# Shaping a nanobody against ribosomal protein uL29

Our target was large ribosomal subunit protein uL29 from Campylobacterales, possibly just one domain of it: MKMKFIELKDKDINELKSMLKEKKAELFKLRLELKTMQLTNPSQIAVVRKDIARINTAISAKENS

Our starting binder was this nanobody: QVQLVESGGGMVQPGGSLRLSCAASGFTLSDSDNHWVRRAPGKGPEWVSTIFKGGSGTSYADSVEGRFTISRDNAKNTLYLQMNSLKPEDTALYYCAKEEIISDEDTKVYWGQGTQVTVSS

In silico complex, binder last:
Amino acid sequence: MKMKFIELKDKDINELKSMLKEKKAELFKLRLELKTMQLTNPSQIAVVRKDIARINTAISAKENS
Amino acid sequence: QVQLVESGGGMVQPGGSLRLSCAASGFTLSDSDNHWVRRAPGKGPEWVSTIFKGGSGTSYADSVEGRFTISRDNAKNTLYLQMNSLKPEDTALYYCAKEEIISDEDTKVYWGQGTQVTVSS
């Protein structure tokens, strides 16, 4: 499921950084599965990449406020 | 030249423990995210654990959480995997891996040759 900015807006920076790490590990796992033909839904990679971008934006917004 | 060399594998009974090592050369481990990946007989690779650059955290697959611990010794440029409470399903060739970013949409993964872990009575 896609991550919405509203869901990120209320989280503190430590929660956001923890979520970012989990998503990065998930991306590595998905890429590994894709390269070995185990991944049934390749669009999952695009979803996770977008989630990472949204989390980074939320972190930047909190660090700049 | 990037090089990763795993060691510490062996045969162990169920419930036993092993510590795997991954000696890195040609790059600094703590400057990147580092991973353990395993390949069981007849199966594709399975992600096991990640340690994030700078020591900022760790992540584990559900199947190993609570039993395995990833760590890094920056002075020795060596990655470790402490494996406790081993089960027969943990039997696999264990690889350490380093990611290098190629583009927005792709990374290159450098692998060691792997170290065999066999859990059997």

Let's begin with the site, a mostly helical surface. The target offered a nonpolar patch of Ala25, Phe28 and Leu32, set among positive side chains: Lys21, Lys24, Lys29, Arg31, Lys35 and Arg49. Glu22, Thr36 and the loop residue Gln38 completed it.

The nanobody, numbered here sequentially rather than by an antibody scheme, covered the patch with framework residues Val37, Pro45, Trp47 and Trp111. Its binding loops, the CDRs, brought His35, Glu99 and Val109 against target Phe28, while CDR2 reached target Lys21 and CDR3 reached target Arg49.

Nothing was measured in a lab: all structures were computed, and every effect was judged from the predicted interface. A script made each candidate by mutating the best design so far, which I'll call the parent.

## 1. p.Asp33Glu and p.His35Phe

The first candidate carried p.Asp33Glu and p.His35Phe, both in CDR1, and was predicted to bind far more weakly than the parent. Binder Asp33 had only grazed target Lys24, while His35 had rested against target Phe28. With the mutations, the nanobody could not be placed reliably. Phenylalanine might seem a natural partner for another aromatic ring, but it is larger than histidine and lacks its polar nitrogens. That may have mattered, although we cannot separate the two changes.

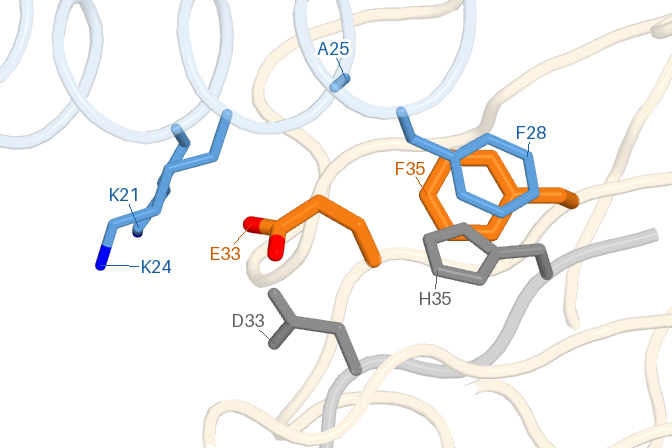
Binder mutations p.His35Phe and p.Asp33Glu, with old side chains in gray, new ones in orange, and target Lys21, Lys24, Ala25 and Phe28 in blue. Throughout, dashed lines are the polar contacts of just the one model drawn; the discussion ignores those that don't recur across predictions.

## 2. p.His35Phe and p.Val109Gln

Next, p.His35Phe came with p.Val109Gln in CDR3, and the pair was expected to hurt badly. Both original side chains had leaned on target Phe28, and the candidate gave no trustworthy arrangement to inspect. Enlarging one neighbor of that ring while making another longer and polar could have spoiled a close fit.

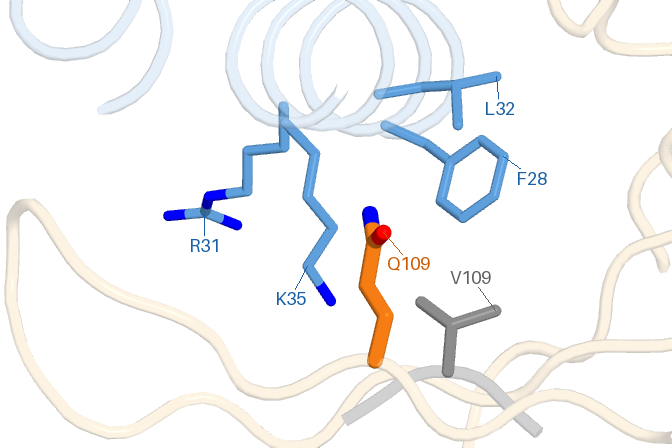
Binder mutation p.Val109Gln beside target Phe28, Arg31, Leu32 and Lys35.

## 3. p.Gly55Asp and p.Glu105Arg

With p.Gly55Asp in CDR2 and p.Glu105Arg in CDR3, the nanobody was predicted to bind more tightly. Position 55 had no lasting contact before or after. Binder Arg105 lay against target Arg49, as the glutamate had, and added a backbone hydrogen bond to target Arg31. Notice that this put two positive charges close together, which would normally be unfavorable. The new bond may have compensated, or Asp55 may have suited the positive surface from a distance. Both mutations were carried into the new parent.

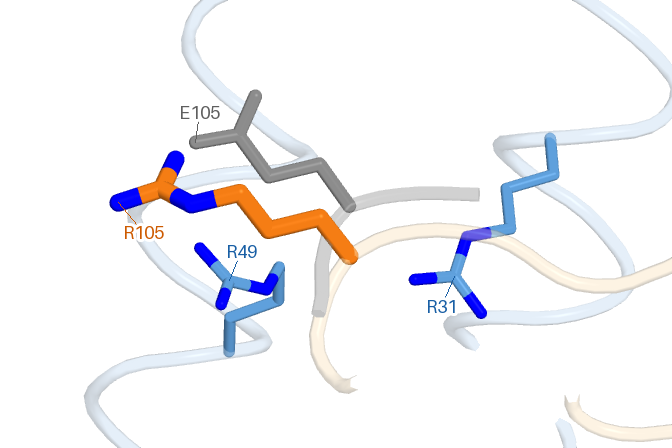
Binder mutation p.Glu105Arg with target Arg31 and Arg49.

## 4. p.Phe52Glu and p.Ser59Val

Two CDR2 mutations, p.Phe52Glu and p.Ser59Val, gave a candidate expected to be a weaker binder. Phe52 had pressed against target Lys21, whereas glutamate only brushed Lys21 and Lys24 despite its complementary charge. Binder position 59 traded a hydrogen bond to target Glu22 for nonpolar contact with Ala25. Backbone hydrogen bonds from binder Pro45 to target Gln38 and from binder Ser56 to target Lys21 also disappeared, as did the packing of Arg105 against target Arg49. The disturbance apparently spread well beyond the mutated loop.

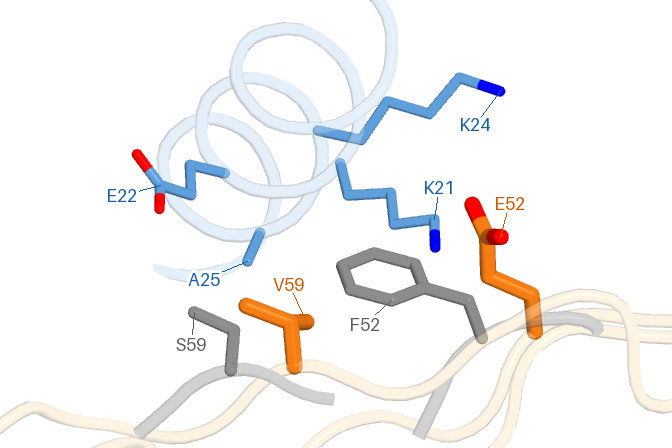
Binder mutations p.Ser59Val and p.Phe52Glu near target Lys21, Glu22, Lys24 and Ala25.

## 5. p.His35Tyr and p.Thr107Ser

Combining p.His35Tyr with the CDR3 mutation p.Thr107Ser was predicted to destabilize the complex severely. No dependable binding geometry emerged. Since binder Thr107 had only skimmed target Arg31 and Lys35, I would suspect the bulky tyrosine next to target Phe28, though it was never tested alone.

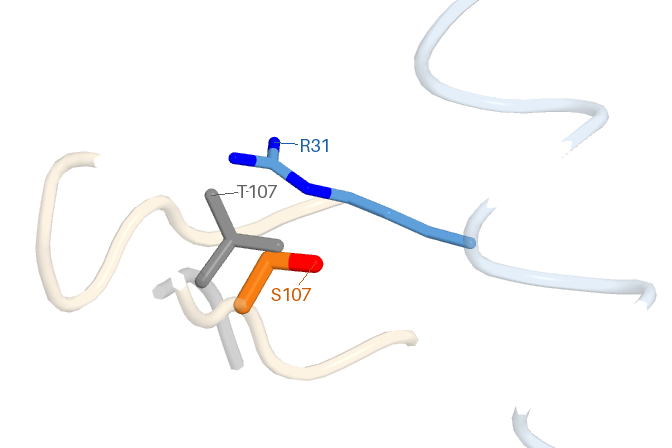
Binder mutation p.Thr107Ser near target Arg31.

## 6. p.Phe52Asp

A single mutation, p.Phe52Asp, left the nanobody predicted to bind much more weakly. The ring that had lain against target Lys21 was gone, and the complex could no longer be modelled with confidence. Remember that lysine has a long hydrocarbon stem beneath its charged tip. A broad ring can cover that stem, and a short, charged aspartate probably could not.

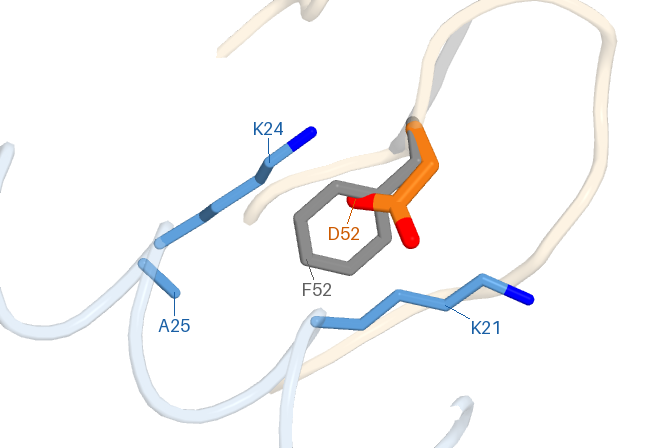
Binder mutation p.Phe52Asp, laid onto the parent's pose, with target Lys21, Lys24 and Ala25.

## 7. p.His35Met

On its own, p.His35Met was expected to hurt greatly. Methionine still met target Phe28, but binder Pro45 lost its backbone hydrogen bond to target Gln38, and binder Arg105 no longer packed against target Arg49. So merely touching Phe28 was not enough. My inference is that histidine's compact, polar ring seated the nanobody in a way a flexible chain could not, which would also fit the candidates with larger rings here.

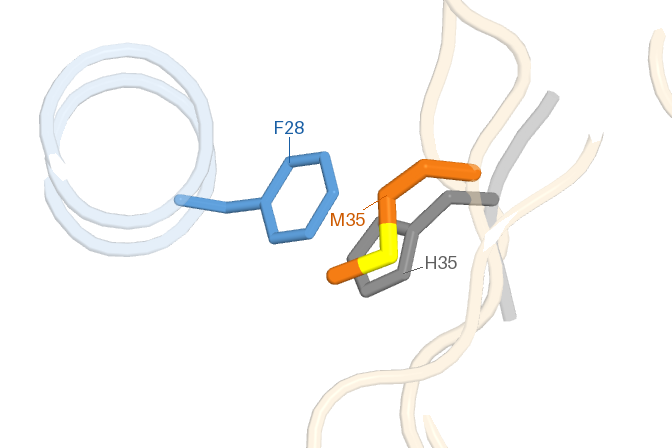
Binder mutation p.His35Met beside target Phe28.

## 8. p.Phe52Trp

The candidate bearing p.Phe52Trp was predicted to bind about as tightly as the parent, which stayed in place. Tryptophan kept the contact with target Lys21 and spread onto Lys24 and Ala25. Meanwhile, binder Pro45 and Ser59 lost their hydrogen bonds to target Gln38 and Glu22, respectively. Wider packing and lost bonds may have roughly cancelled.

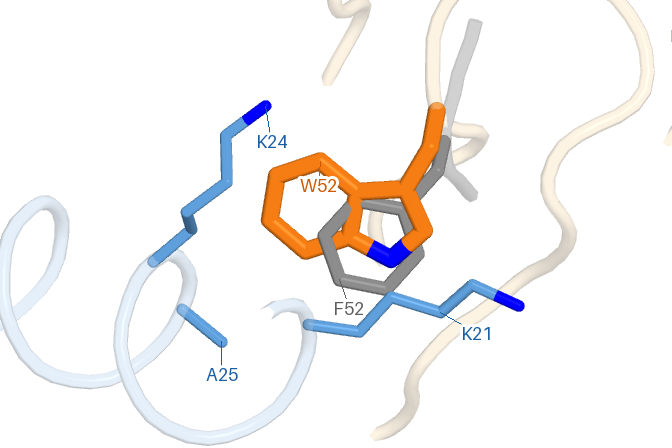
Binder mutation p.Phe52Trp with target Lys21, Lys24 and Ala25.

## 9. p.Thr50Leu and p.Ser56Thr

Still in CDR2, p.Thr50Leu and p.Ser56Thr together produced what was expected to be a far weaker binder. Thr50 had been just within reach of target Ala25, and Ser56 had made a backbone hydrogen bond to target Lys21. The candidate's placement was too uncertain to reveal new contacts. Both replacements added bulk, so crowding is one possible reason.

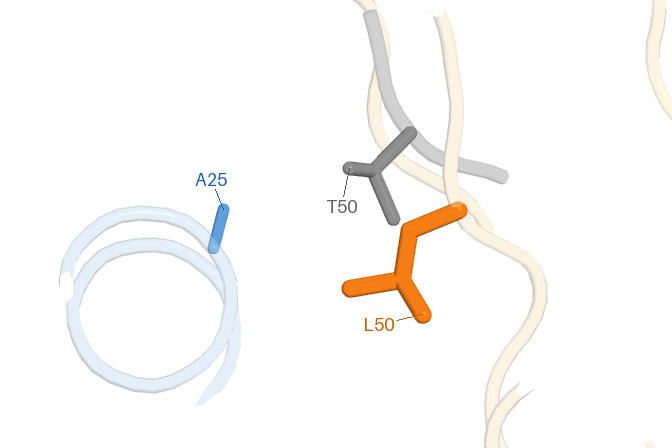
Binder mutation p.Thr50Leu near target Ala25.

## 10. p.Phe52Asp and p.Asp104Arg

Here p.Phe52Asp returned alongside p.Asp104Arg in CDR3, and they were predicted to destabilize the complex greatly. In the parent, Phe52 had covered target Lys21, and Asp104 had lightly touched target Arg31 and Arg49. Afterwards there was no credible arrangement. An arginine could have been repelled there, but Asp52 alone had already produced a similar result, so we learned little about position 104.

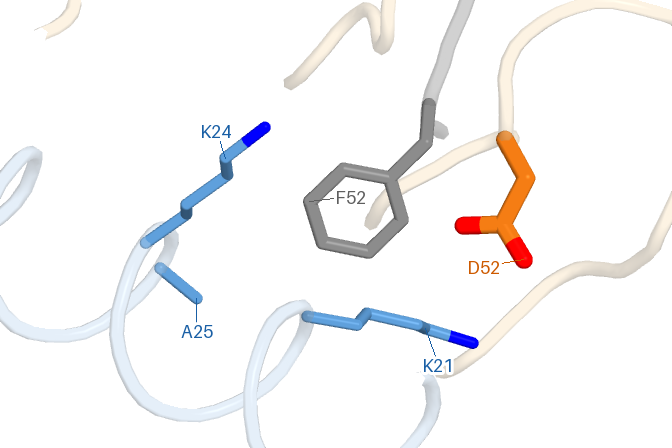
Binder mutation p.Phe52Asp beside target Lys21, Lys24 and Ala25.

## 11. p.Asp106Glu

Lengthening a CDR3 side chain through p.Asp106Glu was expected neither to help nor to hurt. Both acids made only glancing contact with target Arg31, so the extra carbon seemingly had little to act on. The mutation was not kept.

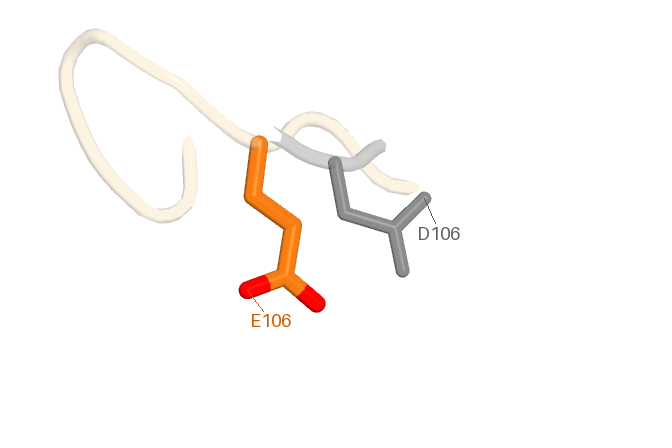
Binder mutation p.Asp106Glu, with no target residue near enough to be drawn.

## 12. p.Ser56Gly

Removing a CDR2 side chain with p.Ser56Gly was predicted to stabilize the complex. Position 56 gave up its backbone hydrogen bond to target Lys21 and kept no persistent contact. But look next door: binder Asp55, inherited from candidate 3, now formed a salt bridge with that same lysine. Glycine allows backbone shapes that other residues resist, and it may have let the loop turn the aspartate toward its partner. This candidate became the parent.

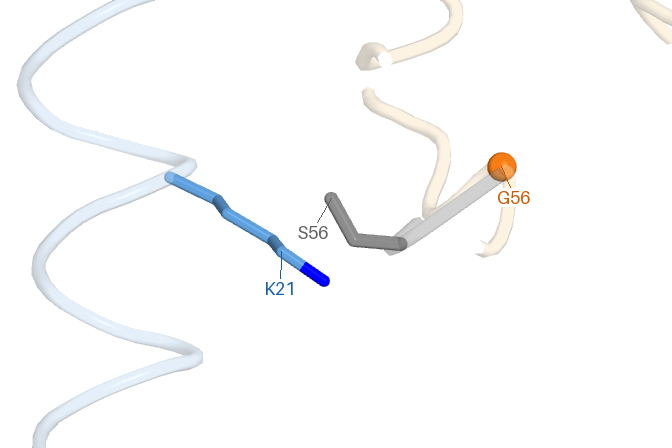
Binder mutation p.Ser56Gly near target Lys21.

## 13. p.Phe52Ile and p.Arg105Pro

After p.Phe52Ile and p.Arg105Pro, the nanobody was predicted to bind more weakly. Locally, little seemed amiss: Ile52 lay against target Lys21 and Lys24, while Pro105 preserved the backbone bond to target Arg31 and the packing with Arg49, without the like charge. Binder Asp33 even gained a salt bridge to target Lys24, and Thr58 and Thr107 gained hydrogen bonds to target Lys21 and Arg31.

However, three polar links from binder to target vanished: Pro45 to Gln38, Asp55 to Lys21 and Ser59 to Glu22. The new contacts apparently did not make up for them.

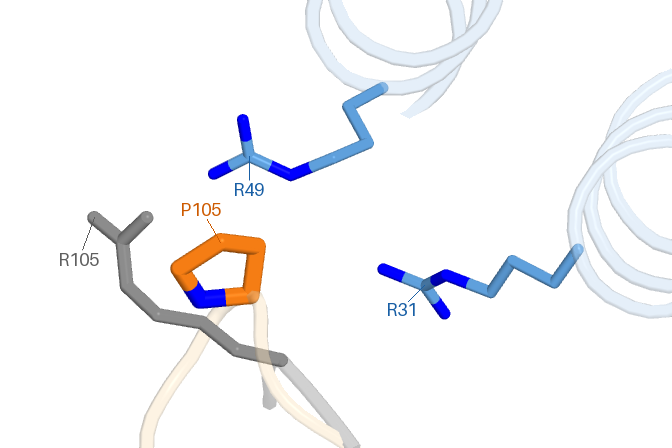
Binder mutation p.Arg105Pro with target Arg31 and Arg49.

## 14. p.His35Phe and p.Val109Met

Pairing p.His35Phe with p.Val109Met was expected to make a much weaker binder. Both positions still contacted target Phe28, and methionine also reached Leu32. Binder Phe52 picked up target Lys24, and binder Glu99 formed a salt bridge with target Arg31. Yet the polar links made by binder Pro45, Asp55 and Ser59 broke again. Extra bulk around Phe28 may have shifted the whole nanobody.

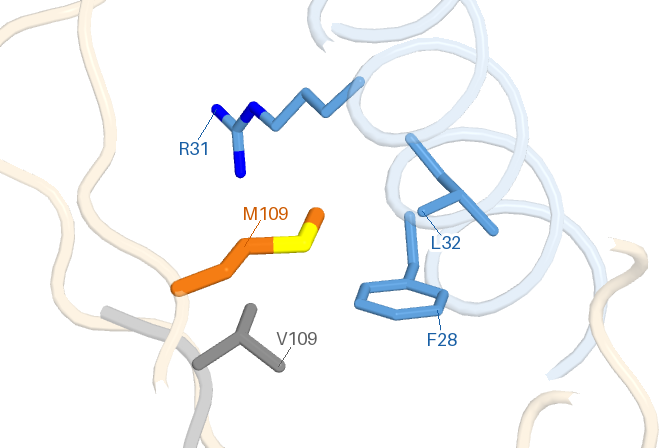
Binder mutation p.Val109Met beside target Phe28, Arg31 and Leu32.

## 15. p.Phe52Tyr and p.Asp104Glu

Two conservative mutations, p.Phe52Tyr and p.Asp104Glu, were predicted to destabilize the complex sharply. Tyr52 kept the packing with target Lys21, hydrogen-bonded to its backbone and reached Lys24. Glu104 made a backbone hydrogen bond to target Arg49, which aspartate had only grazed. Once more, binder Pro45, Asp55 and Ser59 lost their polar links. Those losses may have contributed, but the contacts did not explain the size of the drop or show which mutation caused it.

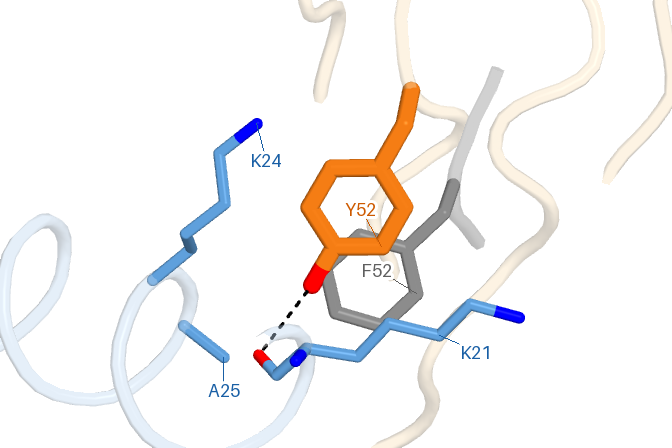
Binder mutation p.Phe52Tyr with target Lys21, Lys24 and Ala25.

## 16. p.Ser30Gly and p.Thr107Asn

The candidate with p.Ser30Gly in CDR1 and p.Thr107Asn in CDR3 was expected to be a stronger binder. Position 30 made no consistent contact in either form. Where Thr107 had only brushed target Arg31, Asn107 held target Lys35 through both a backbone and a side-chain hydrogen bond. Nearby, binder Asp104 gained a salt bridge to target Arg49 and a backbone bond to Arg31, while binder Arg105 lost its own bond to Arg31. Asparagine's amide suits a lysine partner and may have reorganized CDR3, although Gly30 could have contributed indirectly. Both mutations passed into the parent.

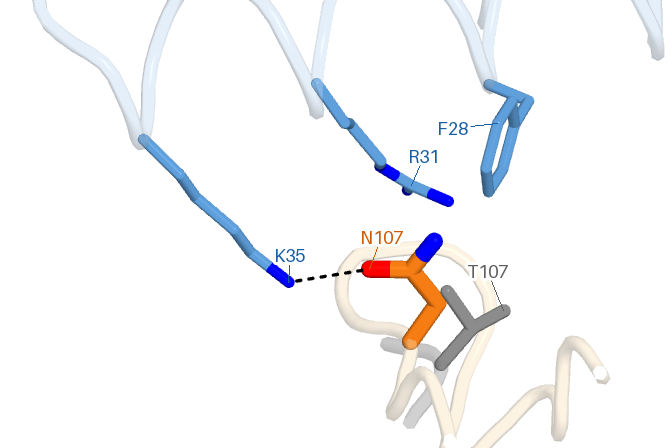
Binder mutation p.Thr107Asn near target Phe28, Arg31 and Lys35.

## 17. p.Asp106Gly

With p.Asp106Gly in CDR3, predicted binding was essentially unchanged, and the parent was retained. Glycine, like aspartate, scarcely reached target Arg31. Binder Asn107 lost its backbone bond to target Lys35 at no evident cost. As in candidate 11, the side chain at 106 seemed to matter little.

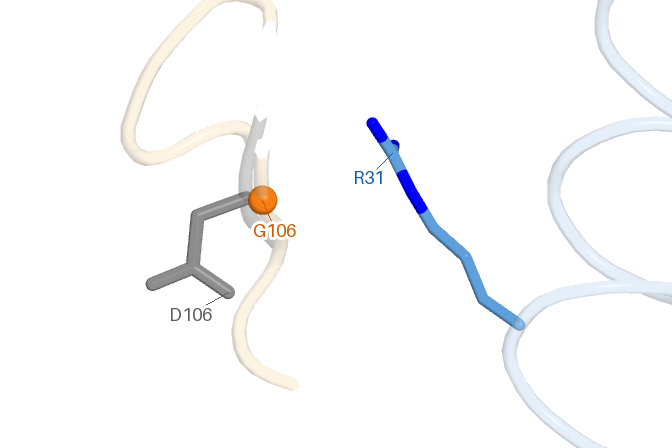
Binder mutation p.Asp106Gly near target Arg31.

## What the predictions favored

The best design overall was candidate 16: QVQLVESGGGMVQPGGSLRLSCAASGFTLGDSDNHWVRRAPGKGPEWVSTIFKGDGGTSYADSVEGRFTISRDNAKNTLYLQMNSLKPEDTALYYCAKEEIISDRDNKVYWGQGTQVTVSS

It carried p.Ser30Gly, p.Gly55Asp, p.Ser56Gly, p.Glu105Arg and p.Thr107Asn. Its interface was modelled confidently, and it was predicted to bind far more tightly than the starting nanobody.

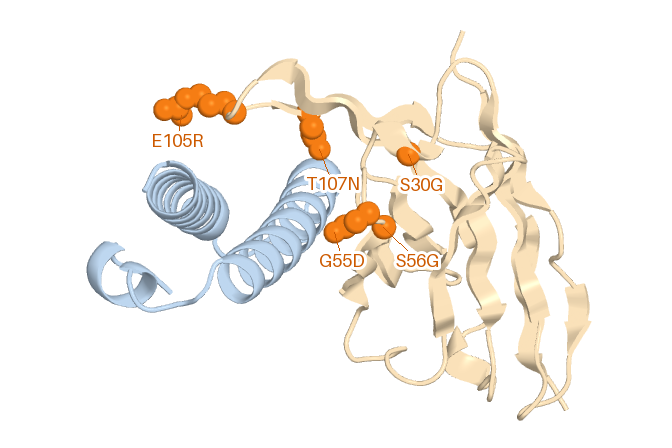
The whole final complex, with the target in pale blue, the binder in pale orange and the side chains that differ from the start as orange spheres.

So what did this target want from a binder? First, the predictions favored an undisturbed core over target Ala25, Phe28 and Leu32. Binder Val37, Pro45, Trp47 and Trp111 supplied nonpolar cover and Glu99 added packing, though none of these was varied. Compact His35 and Val109 completed the fit. Every candidate that replaced His35 was predicted to bind far more weakly, while Val109 was only ever changed alongside it.

Second, they favored a broad, largely nonpolar ring at binder position 52 against target Lys21, with phenylalanine and tryptophan about equal.

Third, they favored polar partners around the rim: Asp55, with a flexible Gly56 beside it, for target Lys21; Ser59 for target Glu22; Asp104 for target Arg31 and Arg49; and Asn107 for target Lys35. Binder Arg105 was accommodated beside target Arg49, and position 106 tolerated both substitutions tried. Of the retained mutations, only p.Ser56Gly was tested alone.

Finally, the predictions argued against adding bulk around target Phe28, against replacing the ring at binder position 52 with an acid just because lysines were near, and against gaining local contacts at the combined expense of the links to target Lys21, Glu22 and Gln38.